# A nanobody against a Bacteroidota RNA-binding protein

An aspartate sits on one helix of this target, within reach of two of the nanobody's loops. The target is an RNA-binding protein from Bacteroidota, possibly just one domain of it, and the binder is a 123-residue nanobody (VHH). All structures and effects described here come from comparing computed models of the complex, and none is measured.

Target sequence: MLPLLKQDVLKNSNEQTLKEAINELLKSYKLENGVNNSRLIKSWDDVTGDMISKHTEQIFIKKTTLYVKLDSPALKHELSFARSKLIKLLNKSVNRNIIEEIVFL

Starting nanobody: QVQLQESGGGLVQAGGSLRLTCALSERNLNGYVLGWFRQPPGKEREFVASLAWKTGRTHYTDSVKGRFTISRDNAENTLYLQMNSLKTEDTAVYYCAAFRSFLSVALGEALYWGQGTQVTVSS

Numbering runs sequentially along each chain, with no antibody scheme. The aspartate is the target's Asp46. At the start, the binder's CDR2 gathers around it, while CDR3 runs along target Asp46, Val47 and Thr48 and reaches the helical residues Ala82, Lys85 and Leu89. Each variant is compared with the template, meaning the best design so far.

## CDR3 along Asp46 and Val47

F102I changes the binder's Phe102, which rests against target Asp46 and Val47 and shares a backbone-to-backbone hydrogen bond with Asp46. The substitution is expected to hurt badly, and the model cannot place the variant reliably. Isoleucine is still hydrophobic, but its branched shape probably cannot cover the same surface as a flat ring.

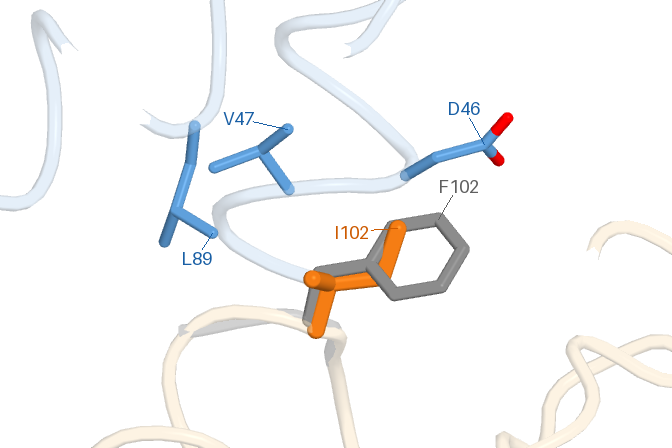
F102I beside target Asp46, Val47 and Leu89, with the old side chain gray, the new one orange and target residues blue. In every panel, a dashed line is a polar contact in that particular model; only those that persist from model to model count as bonds in the text.

F102Y keeps the ring that lies on Asp46 and Val47 and adds a hydroxyl at its tip. By the model, this variant is far less likely to bind. No trustworthy arrangement emerges, so the cause can only be inferred: the hydroxyl may lack room, or may lose its water without finding a partner.

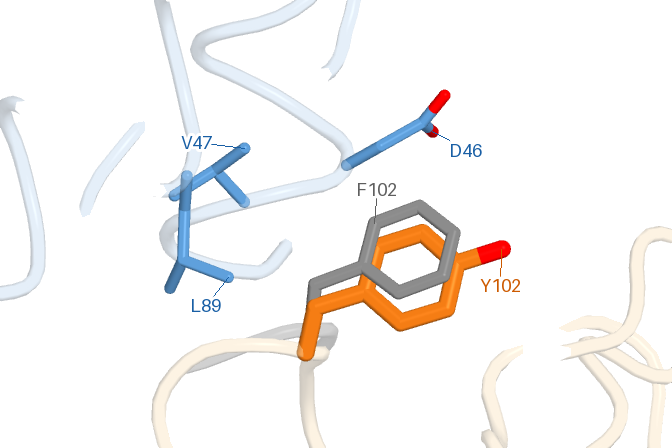
F102Y with target Asp46, Val47 and Leu89.

F102H offers the same target residues a smaller, nitrogen-containing ring. A large loss is expected, with the binder's position left uncertain. Aromatic character alone seems insufficient, and the site may need both the size and the nonpolar surface of phenylalanine. The template keeps Phe102.

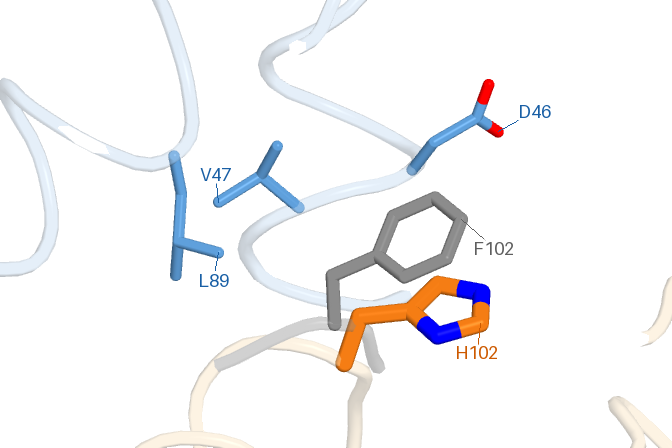
F102H with target Asp46, Val47 and Leu89.

## Charged side chains of CDR2 and CDR3

K54R replaces the binder's Lys54, a CDR2 residue with no consistent contact to the target. The model finds this variant much more likely to bind, and it becomes the template. Arg54 forms a salt bridge with target Asp46. Both side chains are positive, but arginine reaches farther, and its flat guanidinium group can donate several hydrogen bonds to a carboxylate, which probably explains the gain.

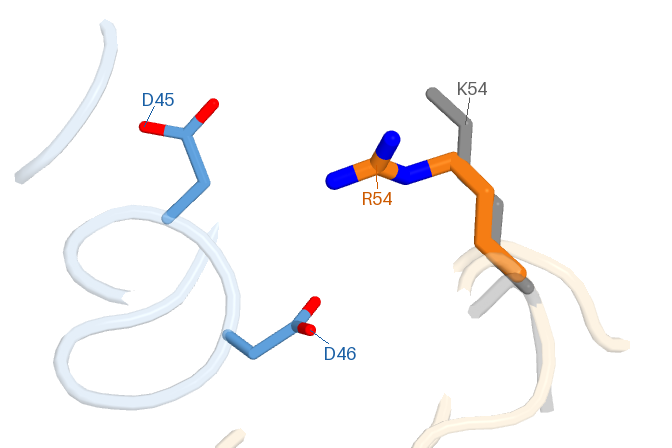
K54R near target Asp45 and Asp46.

R100E reverses the charge of the binder's Arg100 in CDR3, which only grazes target Gly49. It is expected to make essentially no difference, so Arg100 stays. The glutamate likewise just brushes Gly49. This position probably faces mostly solvent, where the sign of a charge matters little.

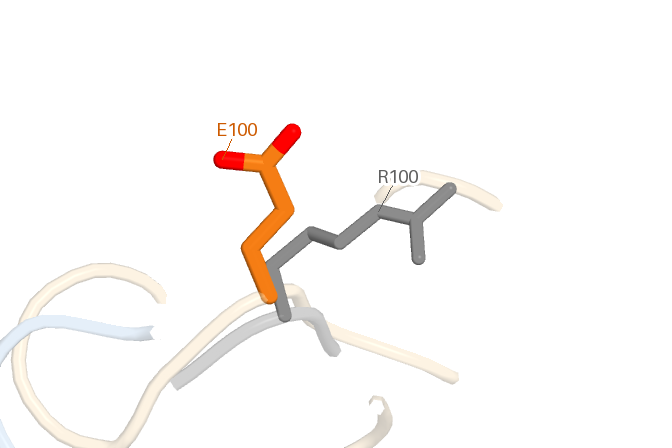
R100E, with no target residue close enough to be drawn.

## CDR2 around Asp46

R54S puts a short, neutral side chain in place of the binder's Arg54, the salt-bridge partner of target Asp46. The variant is much less likely to bind, by the model, and settles into no dependable position. Serine has neither the charge nor the length for that bridge. Together with the lysine comparison, this suggests that position 54 needs reach and suitable geometry as well as charge.

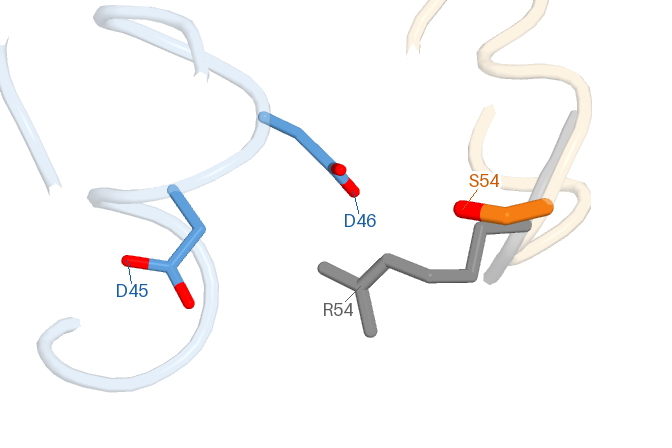
R54S near target Asp45 and Asp46.

A52D alters the binder's Ala52, whose methyl group sits against target Asp46. This is expected to hurt severely, and the complex can no longer be modelled with confidence. The likely trouble is a larger, negative side chain pressed against the target's own carboxylate, although crowding and repulsion cannot be separated here. Ala52 is retained.

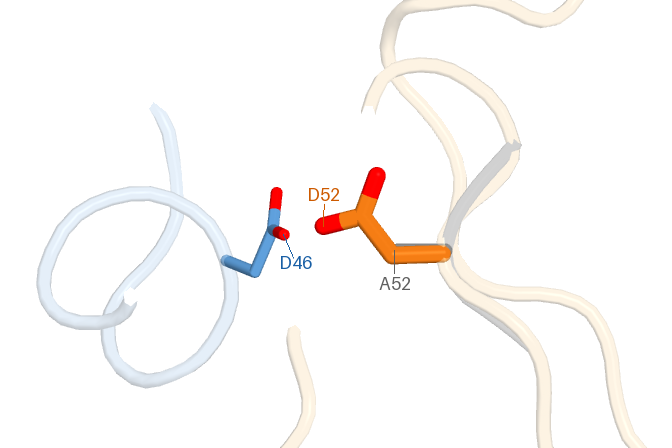
A52D laid onto the template's pose, with target Asp46.

T55E changes the binder's Thr55, which touches target Asp46 and hydrogen-bonds to it. Binding becomes far less likely in the model, which offers no firm placement. Glutamate removes a hydroxyl that can donate to the aspartate and brings in a like charge, a plausible double penalty. The template is unchanged.

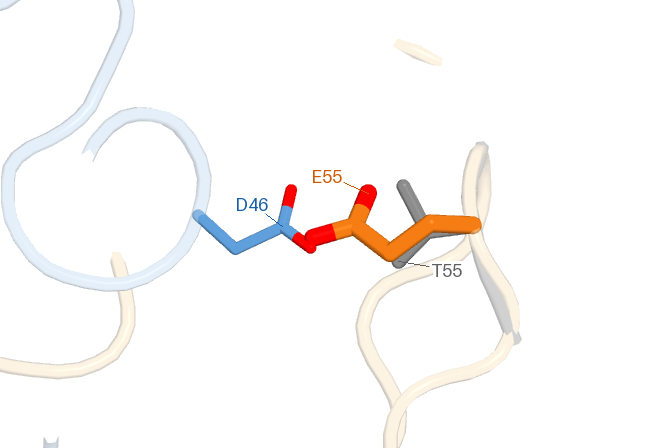
T55E laid onto the template's pose, with target Asp46.

R57K swaps one positive residue for another at the binder's Arg57, which lies against target Ser43 and Ser93 and forms a salt bridge with Asp46. The substitution is expected to hurt greatly, and Arg57 stays. Without a reliable structure, the contacts do not explain why. Since the charge is preserved, one possibility is that lysine's slender, flexible chain fills the space by the serines poorly.

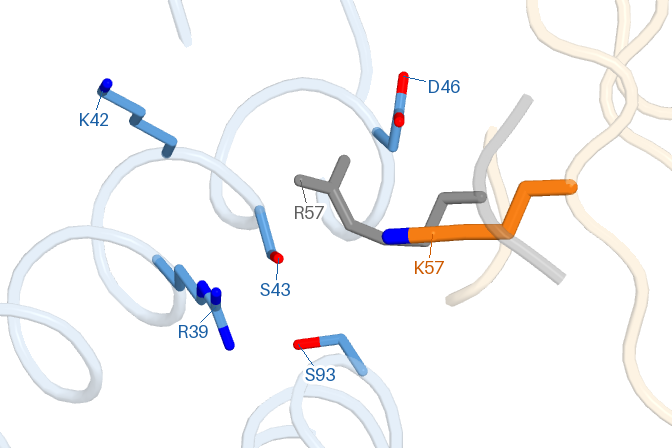
R57K among target Arg39, Lys42, Ser43, Asp46 and Ser93.

## The loops beside Thr48 and Asp46

S101L places a bulky hydrophobic group at the binder's Ser101, the CDR3 residue in contact with target Thr48. By the model, the result is far less likely to bind, and its docking is unresolved. Leucine may be too large this close to the target's backbone, and it also gives up serine's hydroxyl. The variant is set aside.

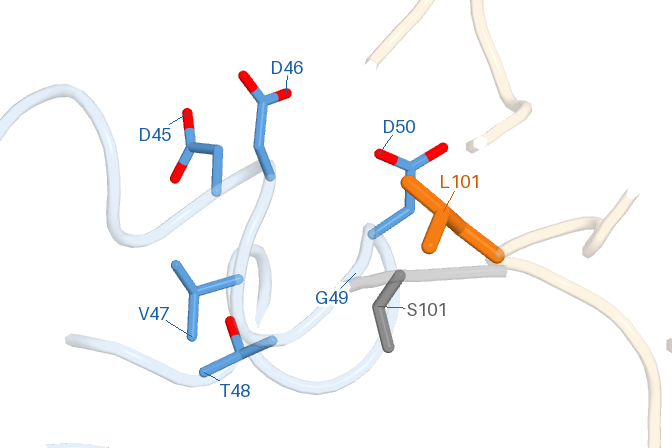
S101L laid onto the template's pose, with target residues Asp45 through Asp50.

T55S removes a methyl group from the binder's Thr55, which both leans on target Asp46 and hydrogen-bonds to it. This is expected to help, and the variant becomes the template. Ser55 keeps the hydrogen bond but loses the close packing, while binder Arg54 moves its salt bridge from Asp46 to target Asp50. The hydroxyl appears to be the useful part of residue 55. Dropping the methyl may let CDR2 settle so that its residues spread over both aspartates.

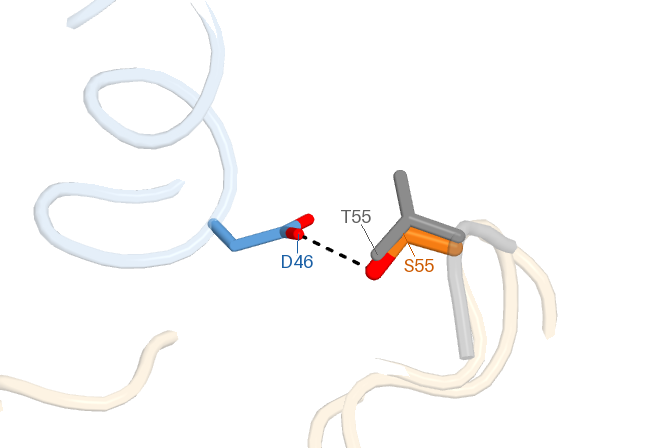
T55S beside target Asp46.

## CDR3 between Val47 and the Ala82 to Leu89 helix

L103V shortens the binder's Leu103, which shares a backbone-to-backbone hydrogen bond with target Val47 and nestles against Ala82, Lys85 and Leu89. The expected harm is large, and the model gives no credible binding position. Valine probably falls short of this largely nonpolar patch, and its branch next to the backbone may disturb the pairing with Val47.

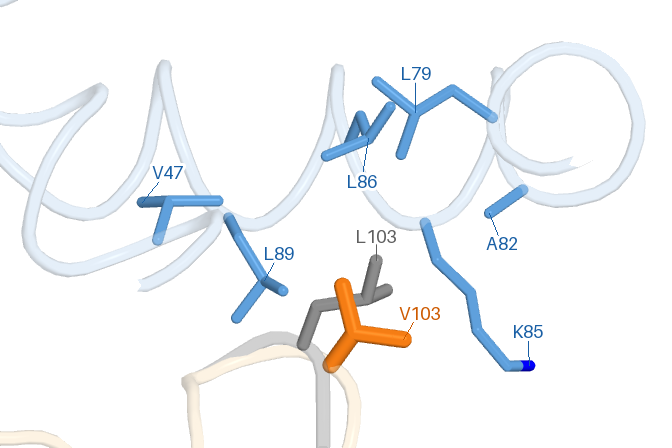
L103V laid onto the template's pose, with target Val47, Leu79, Ala82, Lys85, Leu86 and Leu89.

L103I presents the same patch with an isomer of leucine, equal in size but branched closer to the backbone. The model rates it much less likely to bind and cannot locate it securely. Since volume is conserved, shape is the probable cause. Valine and isoleucine both branch at the beta carbon, whereas leucine carries its bulk farther out. Leu103 remains.

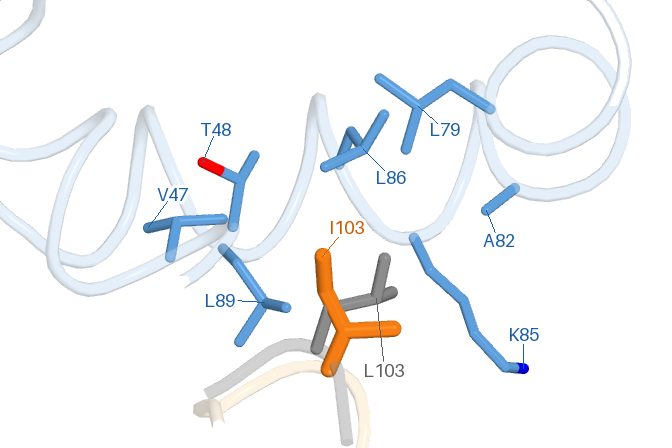
L103I laid onto the template's pose, with target Val47, Thr48, Ala82, Lys85 and Leu89 among the residues drawn.

## Contacts with Thr48 and the target serines

S101A takes only the hydroxyl from the binder's Ser101, which still touches target Thr48. It is expected to hurt heavily, leaving the pose in doubt, and Ser101 is kept. Crowding cannot explain this result, so the hydroxyl that both alanine and leucine lack may be what counts. Ser101 hydrogen-bonds to the backbone of target Val47 in the starting design, but that bond is not seen in this template, so the contacts give only a partial explanation.

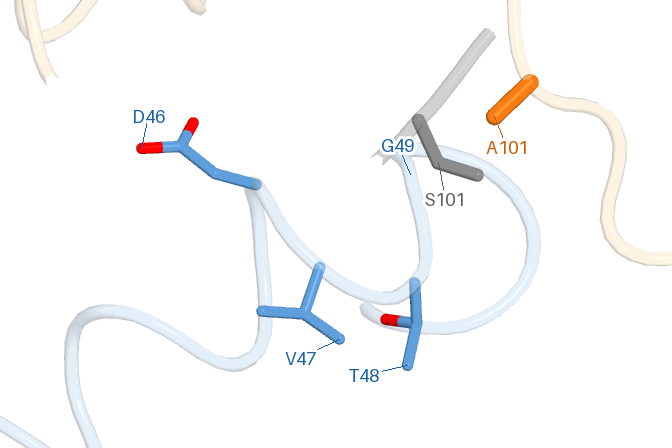
S101A laid onto the template's pose, with target Asp46, Val47, Thr48 and Gly49.

R57I puts a branched hydrocarbon at the binder's Arg57, which contacts target Ser43 and Ser93 and pairs its charge with Asp46. The variant is more likely to bind, by the model, and is carried forward as the template. Ile57 still lies against both serines, though the salt bridge is gone. Positive charge is therefore dispensable here, at least in this template. A compact, fairly rigid side chain may fill the spot at less cost than arginine, which would also fit the poor showing of flexible lysine.

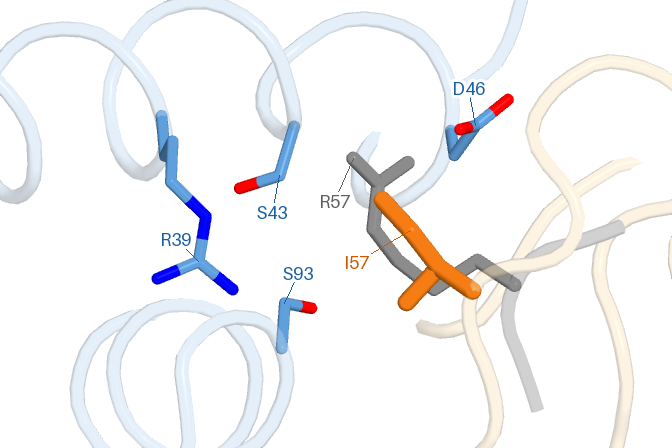
R57I with target Arg39, Ser43, Asp46 and Ser93.

## CDR3 between Asp46 and Leu89

F102D introduces a carboxylate at the binder's Phe102, which keeps its backbone hydrogen bond to target Asp46 and now touches Leu89 as well as Asp46 and Val47. The substitution is expected to hurt a great deal, with no convincing complex, so it is not adopted. Aspartate probably leaves the nonpolar surface uncovered while placing a negative charge near Asp46. As with isoleucine, tyrosine and histidine, it seems unable to match the fit of a plain phenyl ring.

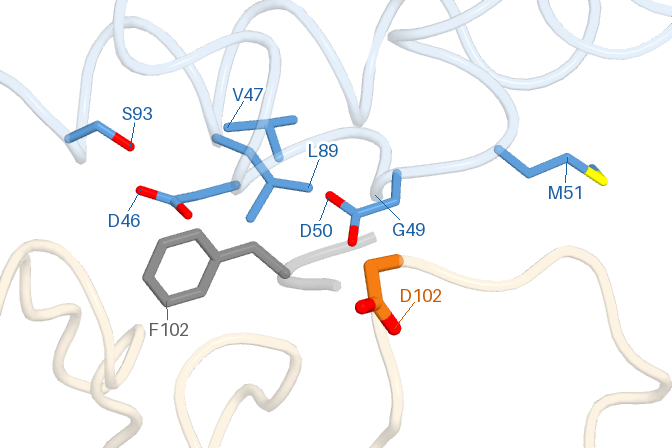
F102D laid onto the template's pose, with target Asp46, Val47, Asp50 and Leu89 among the residues drawn.

## What the target wants from a binder

The best design overall carries K54R/T55S/R57I, all in CDR2. By the model, it is far more likely to bind than the starting nanobody, and its interface is predicted with confidence.

Final nanobody: QVQLQESGGGLVQAGGSLRLTCALSERNLNGYVLGWFRQPPGKEREFVASLAWRSGITHYTDSVKGRFTISRDNAENTLYLQMNSLKTEDTAVYYCAAFRSFLSVALGEALYWGQGTQVTVSS

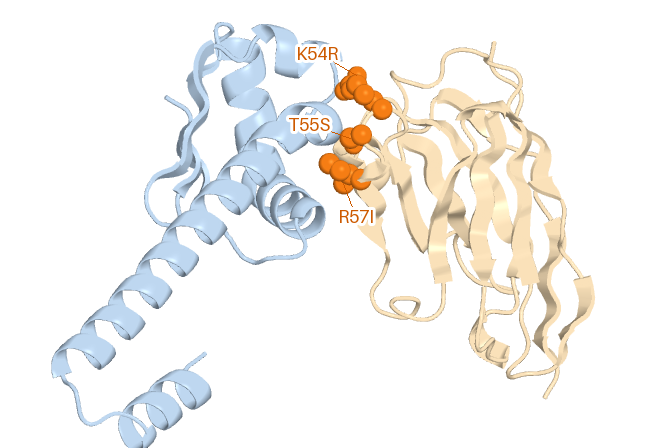
The final complex, with the target pale blue, the binder pale orange and the side chains that differ from the start as orange spheres.

The predictions favor a CDR3 whose backbone pairs with target Asp46 and Val47 and whose side chains match the surface closely. That means a small hydroxyl-bearing serine at binder position 101, phenylalanine at 102 against Val47 and Leu89, and leucine at 103 against Ala82, Lys85 and Leu89. Binder His59, Ala106 and Leu107 also touch the target between Lys85 and Ser93, but they are untested. Position 100 accepts either charge.

In CDR2, the predictions favor a small alanine at 52 and a serine hydroxyl at 55, both facing target Asp46. They prefer arginine at 54, able to reach Asp46 or Asp50, and compact, nonpolar isoleucine at 57 against Ser43 and Ser93.

The models argue against acidic side chains near Asp46, at binder positions 52, 55 and 102, and against lysine or serine at 54 and lysine at 57. They also disfavor losing the hydroxyl at 101, beta branching at 102 or 103, and polar rings at 102. On this surface, even a chemically conservative substitution can carry a large predicted cost.